Reading substitutions in an antibody Fv designed against an addiction module protein

The target, an addiction module protein from Cellvibrionales (possibly one domain of it): MELSLIQIALLIELTDKEIKQLKQVIDNPSSADDEVDDCGELSTQYIALESALAALYKSKWSKDCGQPSYEELAKKYTR

The starting Fv: VH: DVQLQESGPSLVKPSQTLSLTCSVTGDNVGKRQRSWIRKFPGNRLEYMGYVSADGGVDYNPSLKSRISITRDTSKNQYYLDLNSVTTEDTATYYCANGGMFYWGQGTLVTVSA VL: DIVLTQSPATLSVTPGNSVSLSCRASQSVGSLLHWYQQKSHESPRLLIKYASQLSSGIPSRFSGSGSGTDFTLSINSVETEDFGMYFCQQNYNLLPTFGGGTKLEIK

A model of the two together, with the target as the first chain:
């Protein structure tokens, strides 16, 4: 069973949301040191997952498929 | 208080396997990602790889054919095996925790005939 | 690989003066950039984590700034104990890499 392009896009969106939530914890001055470190470690894993999903999206995408290119899709994600 | 201590031979002959042990105190070895890093003469640092909390491994591609990182939760230790060493593998080897915020003291391994 | 380029390679400073050390990444690493000090015959010591967060037990004269590709470690009023090597390190992806280091030495 292969993931569809739409399913990959949804996974990219979920992964980006998680990265943003982890960043909020990391950047919050009130966060405990061990919580920051745990979130940092997890953030690295989700960023790697997002890169893998982006590569997968690009490999399945074609110009006339009816879905945005990865570059168009990625415009809404900030780092 | 978490402490990491490397141990193993300081001299290894070319073509042999370099085997090092990291002993962990103050934490369970299986609860965190456990890494190996080495520092070459001339101060260049190289990340070698890790064993994750769930037992998976990921290795620096430059080493992937020669490296093995394993652990023994009953001894609270994890290990580095580097096969087929050459003089270019002479370095100080460090074990490290999680995001590499905690390092052992390092152990110098010289590869020489 | 994400390449970290540190400059200058050597920085000579009179104690009491302030310095800035540069680390530039070949691609964005967000804030996942850390700074270490290493003195002769010692293991690396974490100074700054996540670009700007002072590690526990590190004097407040150390600070970090930057995000993305350009990062700075600043030492305000350098003390004699600060001389040694300084490395940046990224763990943005699954292959962490280190900068080549900046040697901080007495002028």
């Amino acid at each position: 069973m292969e993931l569809s392009l739409i399913q990959i896009a949804l996974l990219i969106e979920l992964t980006d949301k998680e990265i943003k939530q982890l960043k909020q914890v990391i950047d919050n001055p009130s966060s405990a040191d061990d919580e920051v470190d745990d979130c940092g470690e997890l953030s690295t894993q989700y960023i790697a997952l997002e890169s893998a999903l982006a590569a997968l999206y690009k490999s399945k995408w074609s110009k006339d498929c009816g879905q945005p290119s990865y570059e168009e899709l990625a415009k809404k994600y900030t780092r | 208080d978490v402490q990491l201590q490397e141990s193993g031979p300081s001299l290894v002959k070319p073509s042999q396997t370099l085997s090092l042990t990291c002993s962990v105190t103050g934490d369970n070895v299986g609860k965190r990602q456990r890494s190996w890093i080495r520092k070459f003469p001339g101060n260049r640092l190289e990340y070698m790889g890790y064993v994750s909390a769930d037992g998976g491994v990921d290795y620096n591609p430059s080493l992937k054919s020669r490296i093995s990182i394993t652990r023994d939760t009953s001894k609270n230790q994890y290990y580095l095996d580097l096969n087929s060493v050459t003089t270019e593998d002479t370095a100080t080897y460090y074990c490290a925790n999680g995001g590499m915020f905690y390092w052992g003291q390092g152990t110098l391994v010289t590869v020489s005939a | 690989d994400i390449v970290l380029t540190q400059s200058p390679a050597t920085l000579s400073v009179t104690p009491g003066n302030s310095v800035s050390l540069s680390c530039r990444a070949s691609q964005s690493v967000g804030s996942l950039l850390h700074w270490y000090q290493q003195k002769s015959h010692e293991s690396p010591r974490l100074l700054i984590k996540y670009a700007s967060q002072l590690s526990s037990g590190i004097p407040s004269r150390f600070s970090g700034s930057g995000s993305g590709t350009d990062f700075t470690l600043s030492i305000n009023s350098v003390e004699t104990e600060d001389f040694g090597m300084y490395f940046c390190q990224q763990n943005y992806n699954l292959l962490p890499t280190f900068g080549g280091g900046t040697k901080l030495e007495i002028k």

The site is a mostly helical surface, rich in acidic side chains. Residues marked VH or VL belong to the binder, and unmarked residues belong to the target. Numbering is sequential along each chain rather than following an antibody scheme. Every structure and outcome here is computed, and none comes from a binding measurement.

In the starting design, VH Arg32 forms salt bridges with Asp38 and Glu41, while VH Phe101 rests against Asp37, which also pairs with VL Lys49. VL Tyr50 covers Ile26, Val36 and Gly40. VL Gln53 hydrogen-bonds to the backbone of Ile26, and VL Asn91 makes a backbone hydrogen bond with Thr44. VL Tyr92 lies against Ile47, and VL Leu94 against Ala48. Each mutant is built on and compared with the working design, meaning the best one so far.

Q: Say we engineer VH R32S and VL Y50V into the binder. Gain, loss, or no real change in predicted binding?

A: A large loss. The mutant cannot be placed reliably on the target, so its contacts are unknown. Serine lacks the charge that VH Arg32, in CDR-H1, offers Asp38 and Glu41, and valine has much less surface than the CDR-L2 ring of VL Tyr50. Either could be responsible, and the starting design stays.

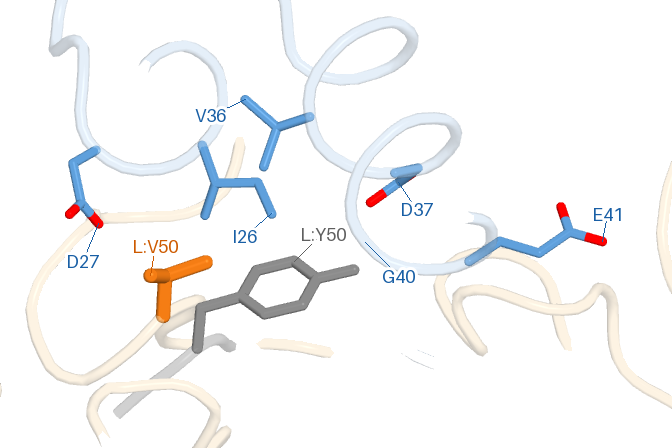
VL Y50V near Ile26, Val36 and Gly40, with the old side chain gray, the new one orange and target residues blue. Only one of the repeated predictions is pictured each time, with dashes for its possible hydrogen bonds; only those that persist from model to model count as bonds in the text.

Q: Claim: the VL L32Y mutant is a better binder than the working design. Agree or disagree?

A: Agree, it is predicted to bind far better. In CDR-L1, VL Leu32 only grazes Ser43, Thr44 and Ile47. Tyrosine settles against Lys23, Ser43 and Ile47 and hydrogen-bonds to Ser43, so it probably fills space that leucine leaves open while adding a polar anchor.

Nearby, VL Ser31 gains a hydrogen bond to Lys23 and VL Leu94 reaches Thr44, though VL Tyr50 leaves Gly40. VH Arg32 trades Glu41 for Asp34. This mutant becomes the working design.

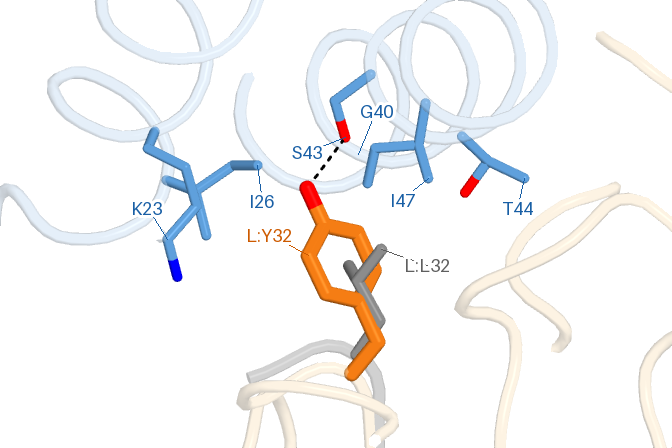
VL L32Y beside Lys23, Ser43, Thr44 and Ile47.

Q: Does VL S56Y reduce the binder's affinity for the target?

A: No, predicted affinity seems steady. At this CDR-L2 position, serine and tyrosine both merely brush Asp33, so the ring apparently finds little to rest on. VH Arg32 loses its salt bridge with Asp34 at no evident cost. The substitution is not kept.

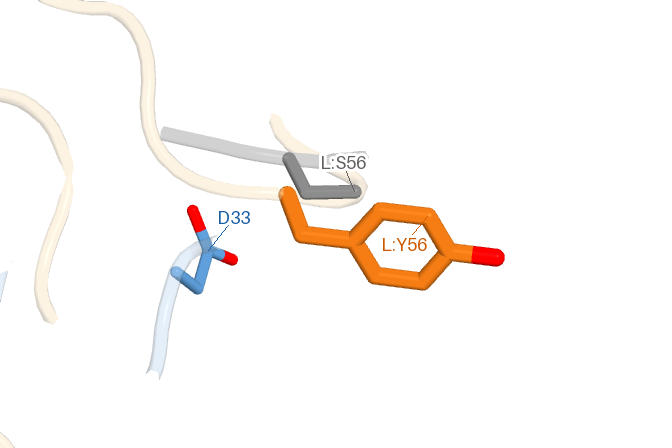
VL S56Y near Asp33.

Q: How would VL S31G with VL Y50L change the interaction with the target?

A: It is expected to weaken it greatly. VL Gly31 has no side chain to hold the hydrogen bond to Lys23, and VL Leu50 keeps Ile26 but lets go of Val36. VH Met100 and VH Tyr102 replace VH Phe101 against Asp37, while the links from VH Arg32 to Asp34 and VH Tyr50 to Gln45 disappear. Leucine may be too small to span the nonpolar patch, though the glycine could share the blame. Both are dropped.

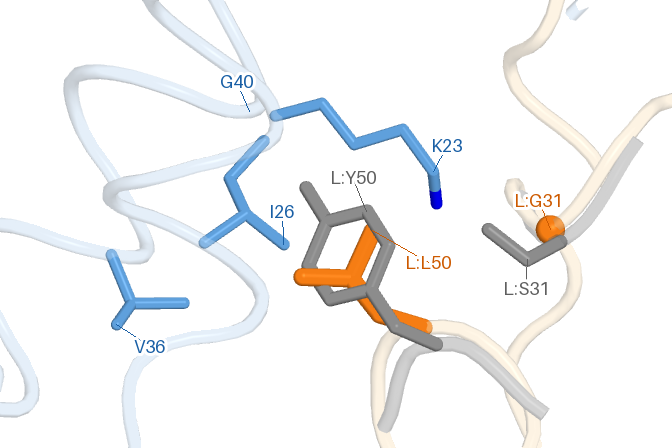
VL Y50L and VL S31G with Lys23, Ile26 and Val36.

Q: How should the mutant carrying VH G99R and VL S31W be ranked against the working design in binding the target?

A: Below it, by prediction. In CDR-H3, VH Gly99 makes a backbone hydrogen bond with Glu41, whereas arginine lies against Glu41 without forming a salt bridge. VL Trp31 exchanges the hydrogen bond to Lys23 for packing with Lys23 and Ile26. VL Tyr32 loses Lys23, and VL Leu94 loses Gln45. The added bulk may disturb its neighbors, and neither substitution is kept.

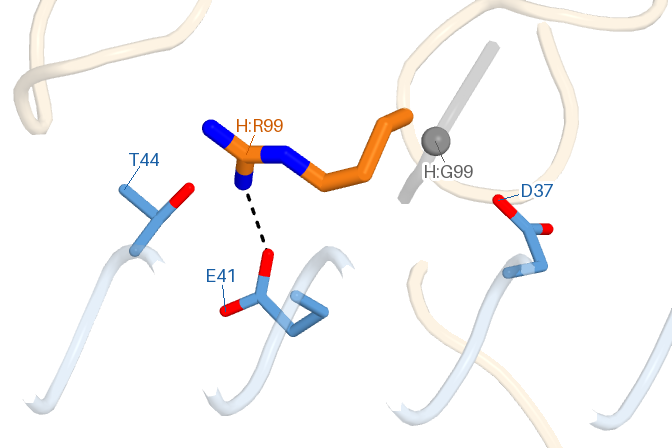
VH G99R near Asp37, Glu41 and Thr44.

Q: Say we introduce VL Y32D. Gain, loss, or no real change in predicted binding?

A: A large loss. The tyrosine's contacts with Lys23, Ser43 and Ile47 vanish, hydrogen bond included, and aspartate only skims Thr44. VL Leu94 also comes away from Gln45. A short, charged side chain seems a poor match for this partly nonpolar spot, and it makes no salt bridge with Lys23. The tyrosine stays.

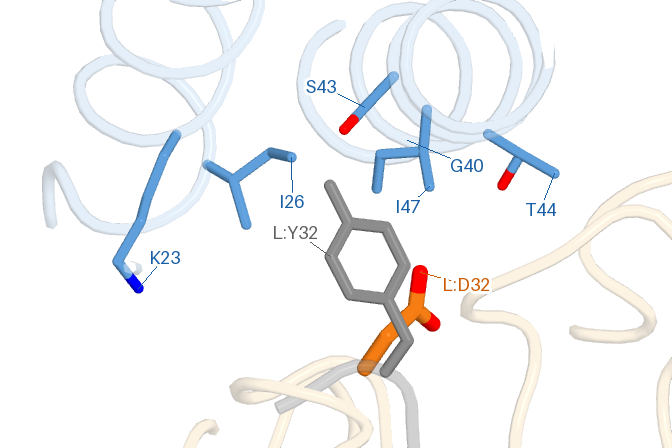
VL Y32D with Lys23, Ser43, Thr44 and Ile47.

Q: Claim: the mutant with VH G98D and VL Y32L is a better binder than the working design. Agree or disagree?

A: Disagree; it is predicted to bind far worse. VH Gly98 only just reaches Glu41, and aspartate there puts like charges close together. VL Leu32 meets its surroundings loosely, and the contacts from VL Ser31 to Lys23, VL Leu94 to Thr44 and VH Arg32 to Asp34 go too. Repulsion may contribute, but undoing VL L32Y could explain the drop by itself. The mutant is discarded.

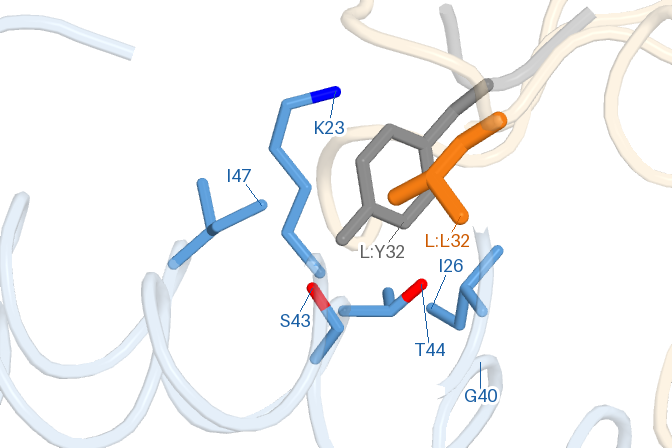
VL Y32L among Ile26, Gly40, Ser43, Thr44 and Ile47.

Q: Do VL Y50R and VL L94Q together reduce the binder's affinity for the target?

A: Yes, predicted affinity seems to fall sharply. No dependable bound arrangement emerges. In the working design, VL Tyr50 covers Ile26 and Val36, and VL Leu94 in CDR-L3 covers Thr44, Gln45 and Ala48. Both replacements are more polar and plausibly suit those surfaces less well, despite the target's many acids. Neither is kept.

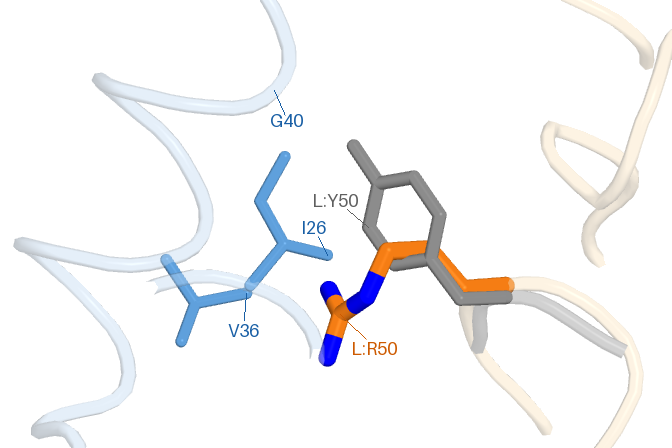
VL Y50R near Ile26, Val36 and Gly40.

Q: How would VH Y50W with VL Y32S change the interaction with the target?

A: It would weaken it, according to the prediction. VH Tyr50, in CDR-H2, hydrogen-bonds to Gln45, which tryptophan only brushes. VL Ser32 has a hydroxyl but presumably lacks the reach to use it, and makes no lasting contact. The contacts do not explain why this loss is milder than with leucine or aspartate at VL position 32. The working design stands.

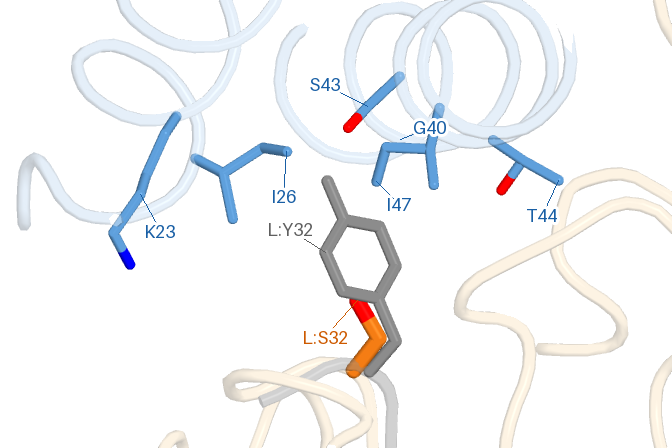
VL Y32S with Lys23, Ser43 and Ile47.

Q: How should the VH G99N mutant be ranked against the working design in binding the target?

A: About level with it in predicted binding. Asparagine gives up the backbone hydrogen bond to Glu41 and only lightly meets Asp37 and Glu41. VH Gln33 gains a hydrogen bond to Gln45, while VL Leu94 loses Thr44. These shifts may roughly cancel, and the mutant is not adopted.

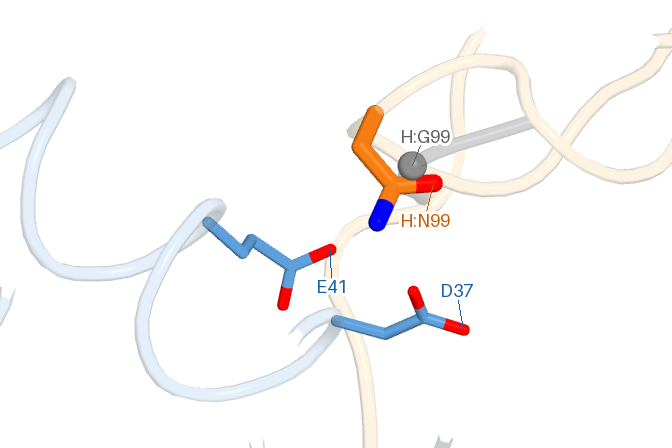
VH G99N beside Asp37 and Glu41.

Q: Say we make VH F101D and VL Y32H. Gain, loss, or no real change in predicted binding?

A: A large loss. The mutant's position on the target is too uncertain to read contacts from. Aspartate replaces a CDR-H3 ring that rests against Asp37, so repulsion is plausible, and histidine is shorter than the tyrosine that bonds to Ser43. Their effects cannot be separated, and both are dropped.

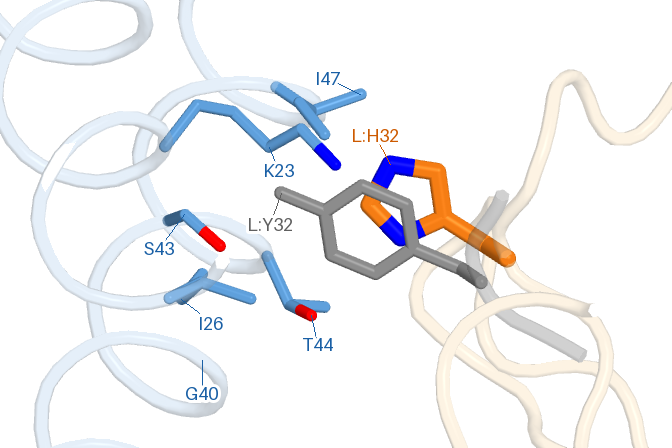
VL Y32H, with the mutant overlaid on the earlier design's pose, near Lys23, Ser43 and Ile47.

Q: Claim: the mutant with VH N97S and VL Y32I is a better binder than the working design. Agree or disagree?

A: Disagree; its computed binding is much worse. VH Asn97 in CDR-H3 has only a glancing contact with Asp37, and serine has none that persists. VL Ile32 keeps just a faint touch on Ile47. VL Ser56 gains a hydrogen bond to Asp33, but VL Ser31 loses Lys23 and VH Arg32 loses Asp34. The missing ring is the likelier cause, since it does far more at the interface. Neither substitution is kept.

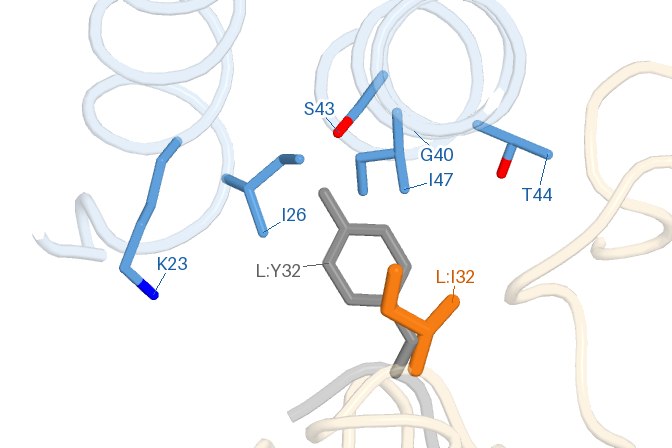
VL Y32I with Lys23, Ser43 and Ile47.

Q: Do VL S31Y and VL Y32F together reduce the binder's affinity for the target?

A: Yes, affinity seems to decrease in the prediction. VL Phe32 still sits against Ser43 and Ile47 and adds Thr44, but it loses Lys23 and has no hydroxyl for Ser43. VL Tyr31 lies against Lys23 and Ile26 in place of serine's hydrogen bond, and VL Asn91 loses its backbone bond with Thr44. The hydroxyl may matter, although bulk at VL position 31 could also account for the loss. The mutant is set aside.

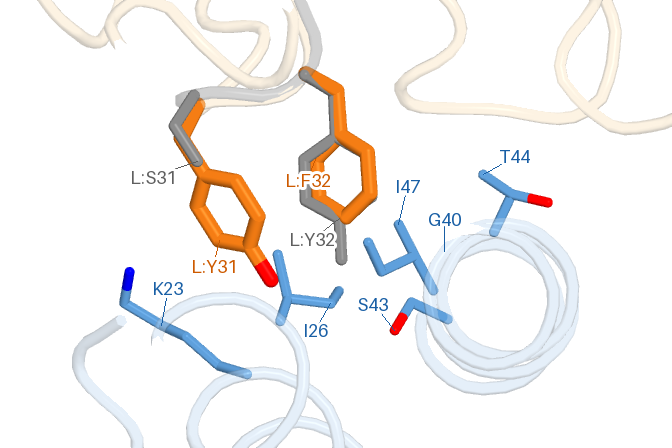
VL Y32F and VL S31Y with Lys23, Ile26, Ser43, Thr44 and Ile47.

Q: How would VH Y102D with VL Y50Q change the interaction with the target?

A: It is predicted to weaken it severely. The mutant finds no trustworthy placement. VH Tyr102 in CDR-H3 has no regular contact to lose, though aspartate adds negative charge facing an acidic target. Glutamine removes the VL ring from Ile26 and Val36. Every replacement of VL Tyr50 so far accompanies a large loss, always with a second substitution, which suggests without proving that the ring matters. Both are dropped.

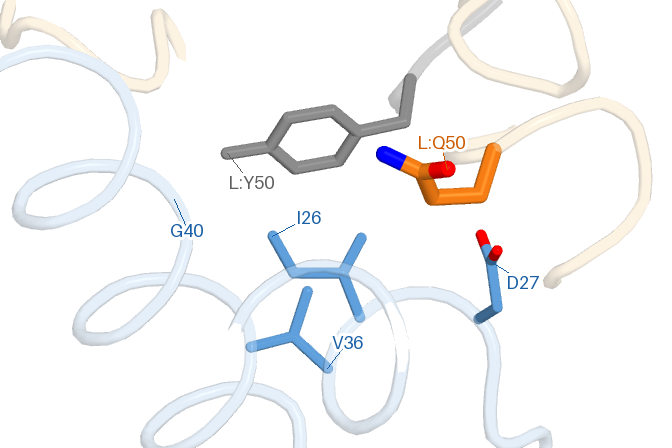
VL Y50Q near Ile26, Val36 and Gly40.

Q: How should the mutant carrying VL Y32H and VL Y92M be ranked against the working design in binding the target?

A: Far below it, as modelled. VL Met92 in CDR-L3 keeps the contact with Ile47 that tyrosine makes there. VL His32 also holds Ile47 but loses Lys23 and Ser43, and VL Ser31 no longer bonds to Lys23. The visible damage centers on the histidine, hinting that a smaller ring is not enough. The working design is unchanged.

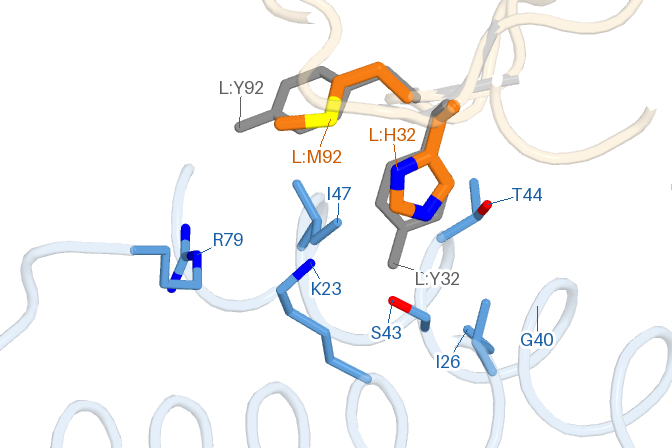
VL Y32H and VL Y92M with Lys23, Ser43 and Ile47.

Q: Say we combine VH N97M with VL Y32L. Gain, loss, or no real change in predicted binding?

A: A large loss. VH Met97 drops the asparagine's slight contact with Asp37, and VL Leu32 only grazes Ser43 and Ile47. VL Tyr50 regains Gly40, but the links from VL Ser31 to Lys23, VH Tyr50 to Gln45 and VH Arg32 to Asp34 break. The return to leucine is again a sufficient explanation, so little is learned about the methionine. Neither is kept.

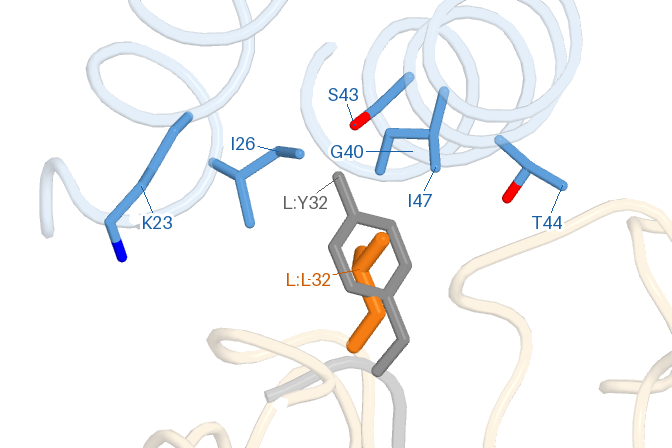
VL Y32L beside Ser43 and Ile47.

Q: Claim: the mutant with VH G99N and VL G30E is a better binder than the working design. Agree or disagree?

A: Agree, it is expected to bind better. VL Gly30 in CDR-L1 has no stable contact, whereas glutamate forms salt bridges with Lys23 and Arg79. VL Ser31 and VL Tyr32 give up Lys23, and VL Leu94 loses Thr44. VH Asn99 again swaps the backbone bond to Glu41 for light contact with Asp37 and Glu41.

Because VH G99N alone makes little difference, the gain probably comes from the glutamate, which meets a positive patch on this acidic target. Both substitutions enter the working design.

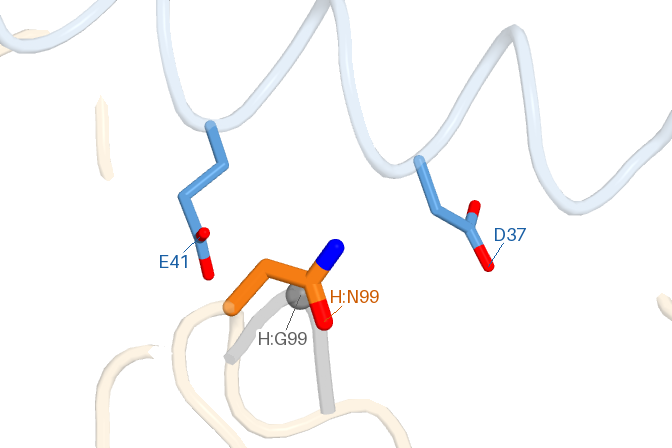
VH G99N with Asp37 and Glu41.

Q: Do VL Q53R and VL N91G together reduce the binder's affinity for the target?

A: No, predicted affinity seems to increase. In CDR-L2, VL Arg53 keeps the glutamine's hydrogen bond to the Ile26 backbone, adds one to the Asn28 backbone and leans against Val36. Its length and hydrogen-bond donors suit exposed backbone carbonyls. In CDR-L3, VL Gly91 retains the backbone bond with Thr44, which needs no side chain.

VL Tyr32 regains Lys23, VL Tyr50 regains Gly40 and VL Leu94 regains Thr44. Glycine may allow a closer fit, but neither substitution is tested alone, so the credit belongs to the pair. Both are carried forward.

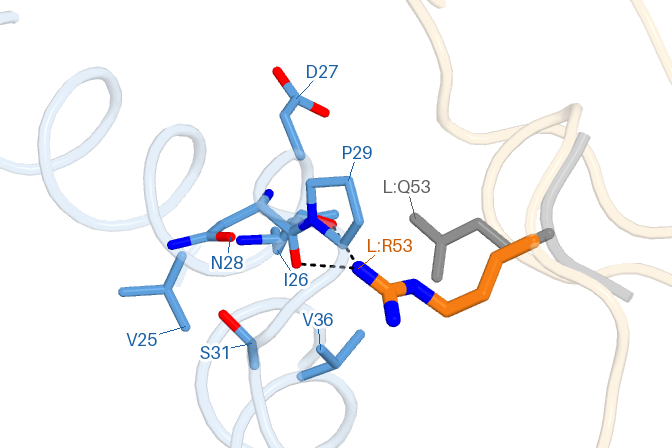
VL Q53R beside Ile26, Asn28 and Val36.

This last mutant is the best design overall. It carries VH G99N and VL G30E, L32Y, Q53R and N91G, is predicted to bind far better than the start, and has a confidently modelled interface.

The final design: VH: DVQLQESGPSLVKPSQTLSLTCSVTGDNVGKRQRSWIRKFPGNRLEYMGYVSADGGVDYNPSLKSRISITRDTSKNQYYLDLNSVTTEDTATYYCANGNMFYWGQGTLVTVSA VL: DIVLTQSPATLSVTPGNSVSLSCRASQSVESYLHWYQQKSHESPRLLIKYASRLSSGIPSRFSGSGSGTDFTLSINSVETEDFGMYFCQQGYNLLPTFGGGTKLEIK

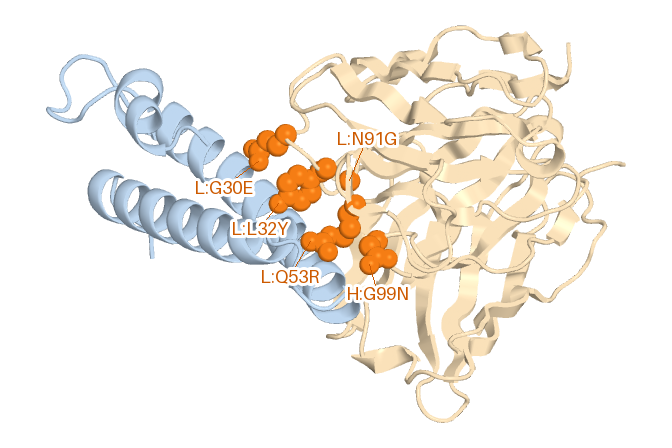
The whole final complex, with the target pale blue, the binder pale orange and the side chains that differ from the start as orange spheres.

The predictions most clearly favor tyrosine at VL position 32, where a large ring meets Lys23 and Ile47 and a hydroxyl can reach Ser43. They also favor glutamate at VL position 30, facing Lys23 and Arg79, and the pairing of a long hydrogen-bond donor at VL position 53 with glycine at VL position 91. Less directly, they support keeping the ring of VL Tyr50 over Ile26, Val36 and Gly40.

The rest of the modelled interface is little tested in isolation. It sets positive side chains against the acids, with VH Arg32 at Asp38 and VL Lys49 at Asp33 and Asp37. VH Gln33 and VH Tyr50 supply hydrogen bonds to Gln45, while VH Phe101, VL Tyr92 and VL Leu94 offer nonpolar surface to Asp37, Ile47 and Ala48 respectively.

The predictions argue against smaller or aliphatic side chains at VL position 32. On evidence from paired substitutions only, they also discourage replacing VL Tyr50, bulky rings at VL position 31, and aspartate in CDR-H3 near Asp37 and Glu41. Extra bulk at VL position 56 brings no predicted benefit.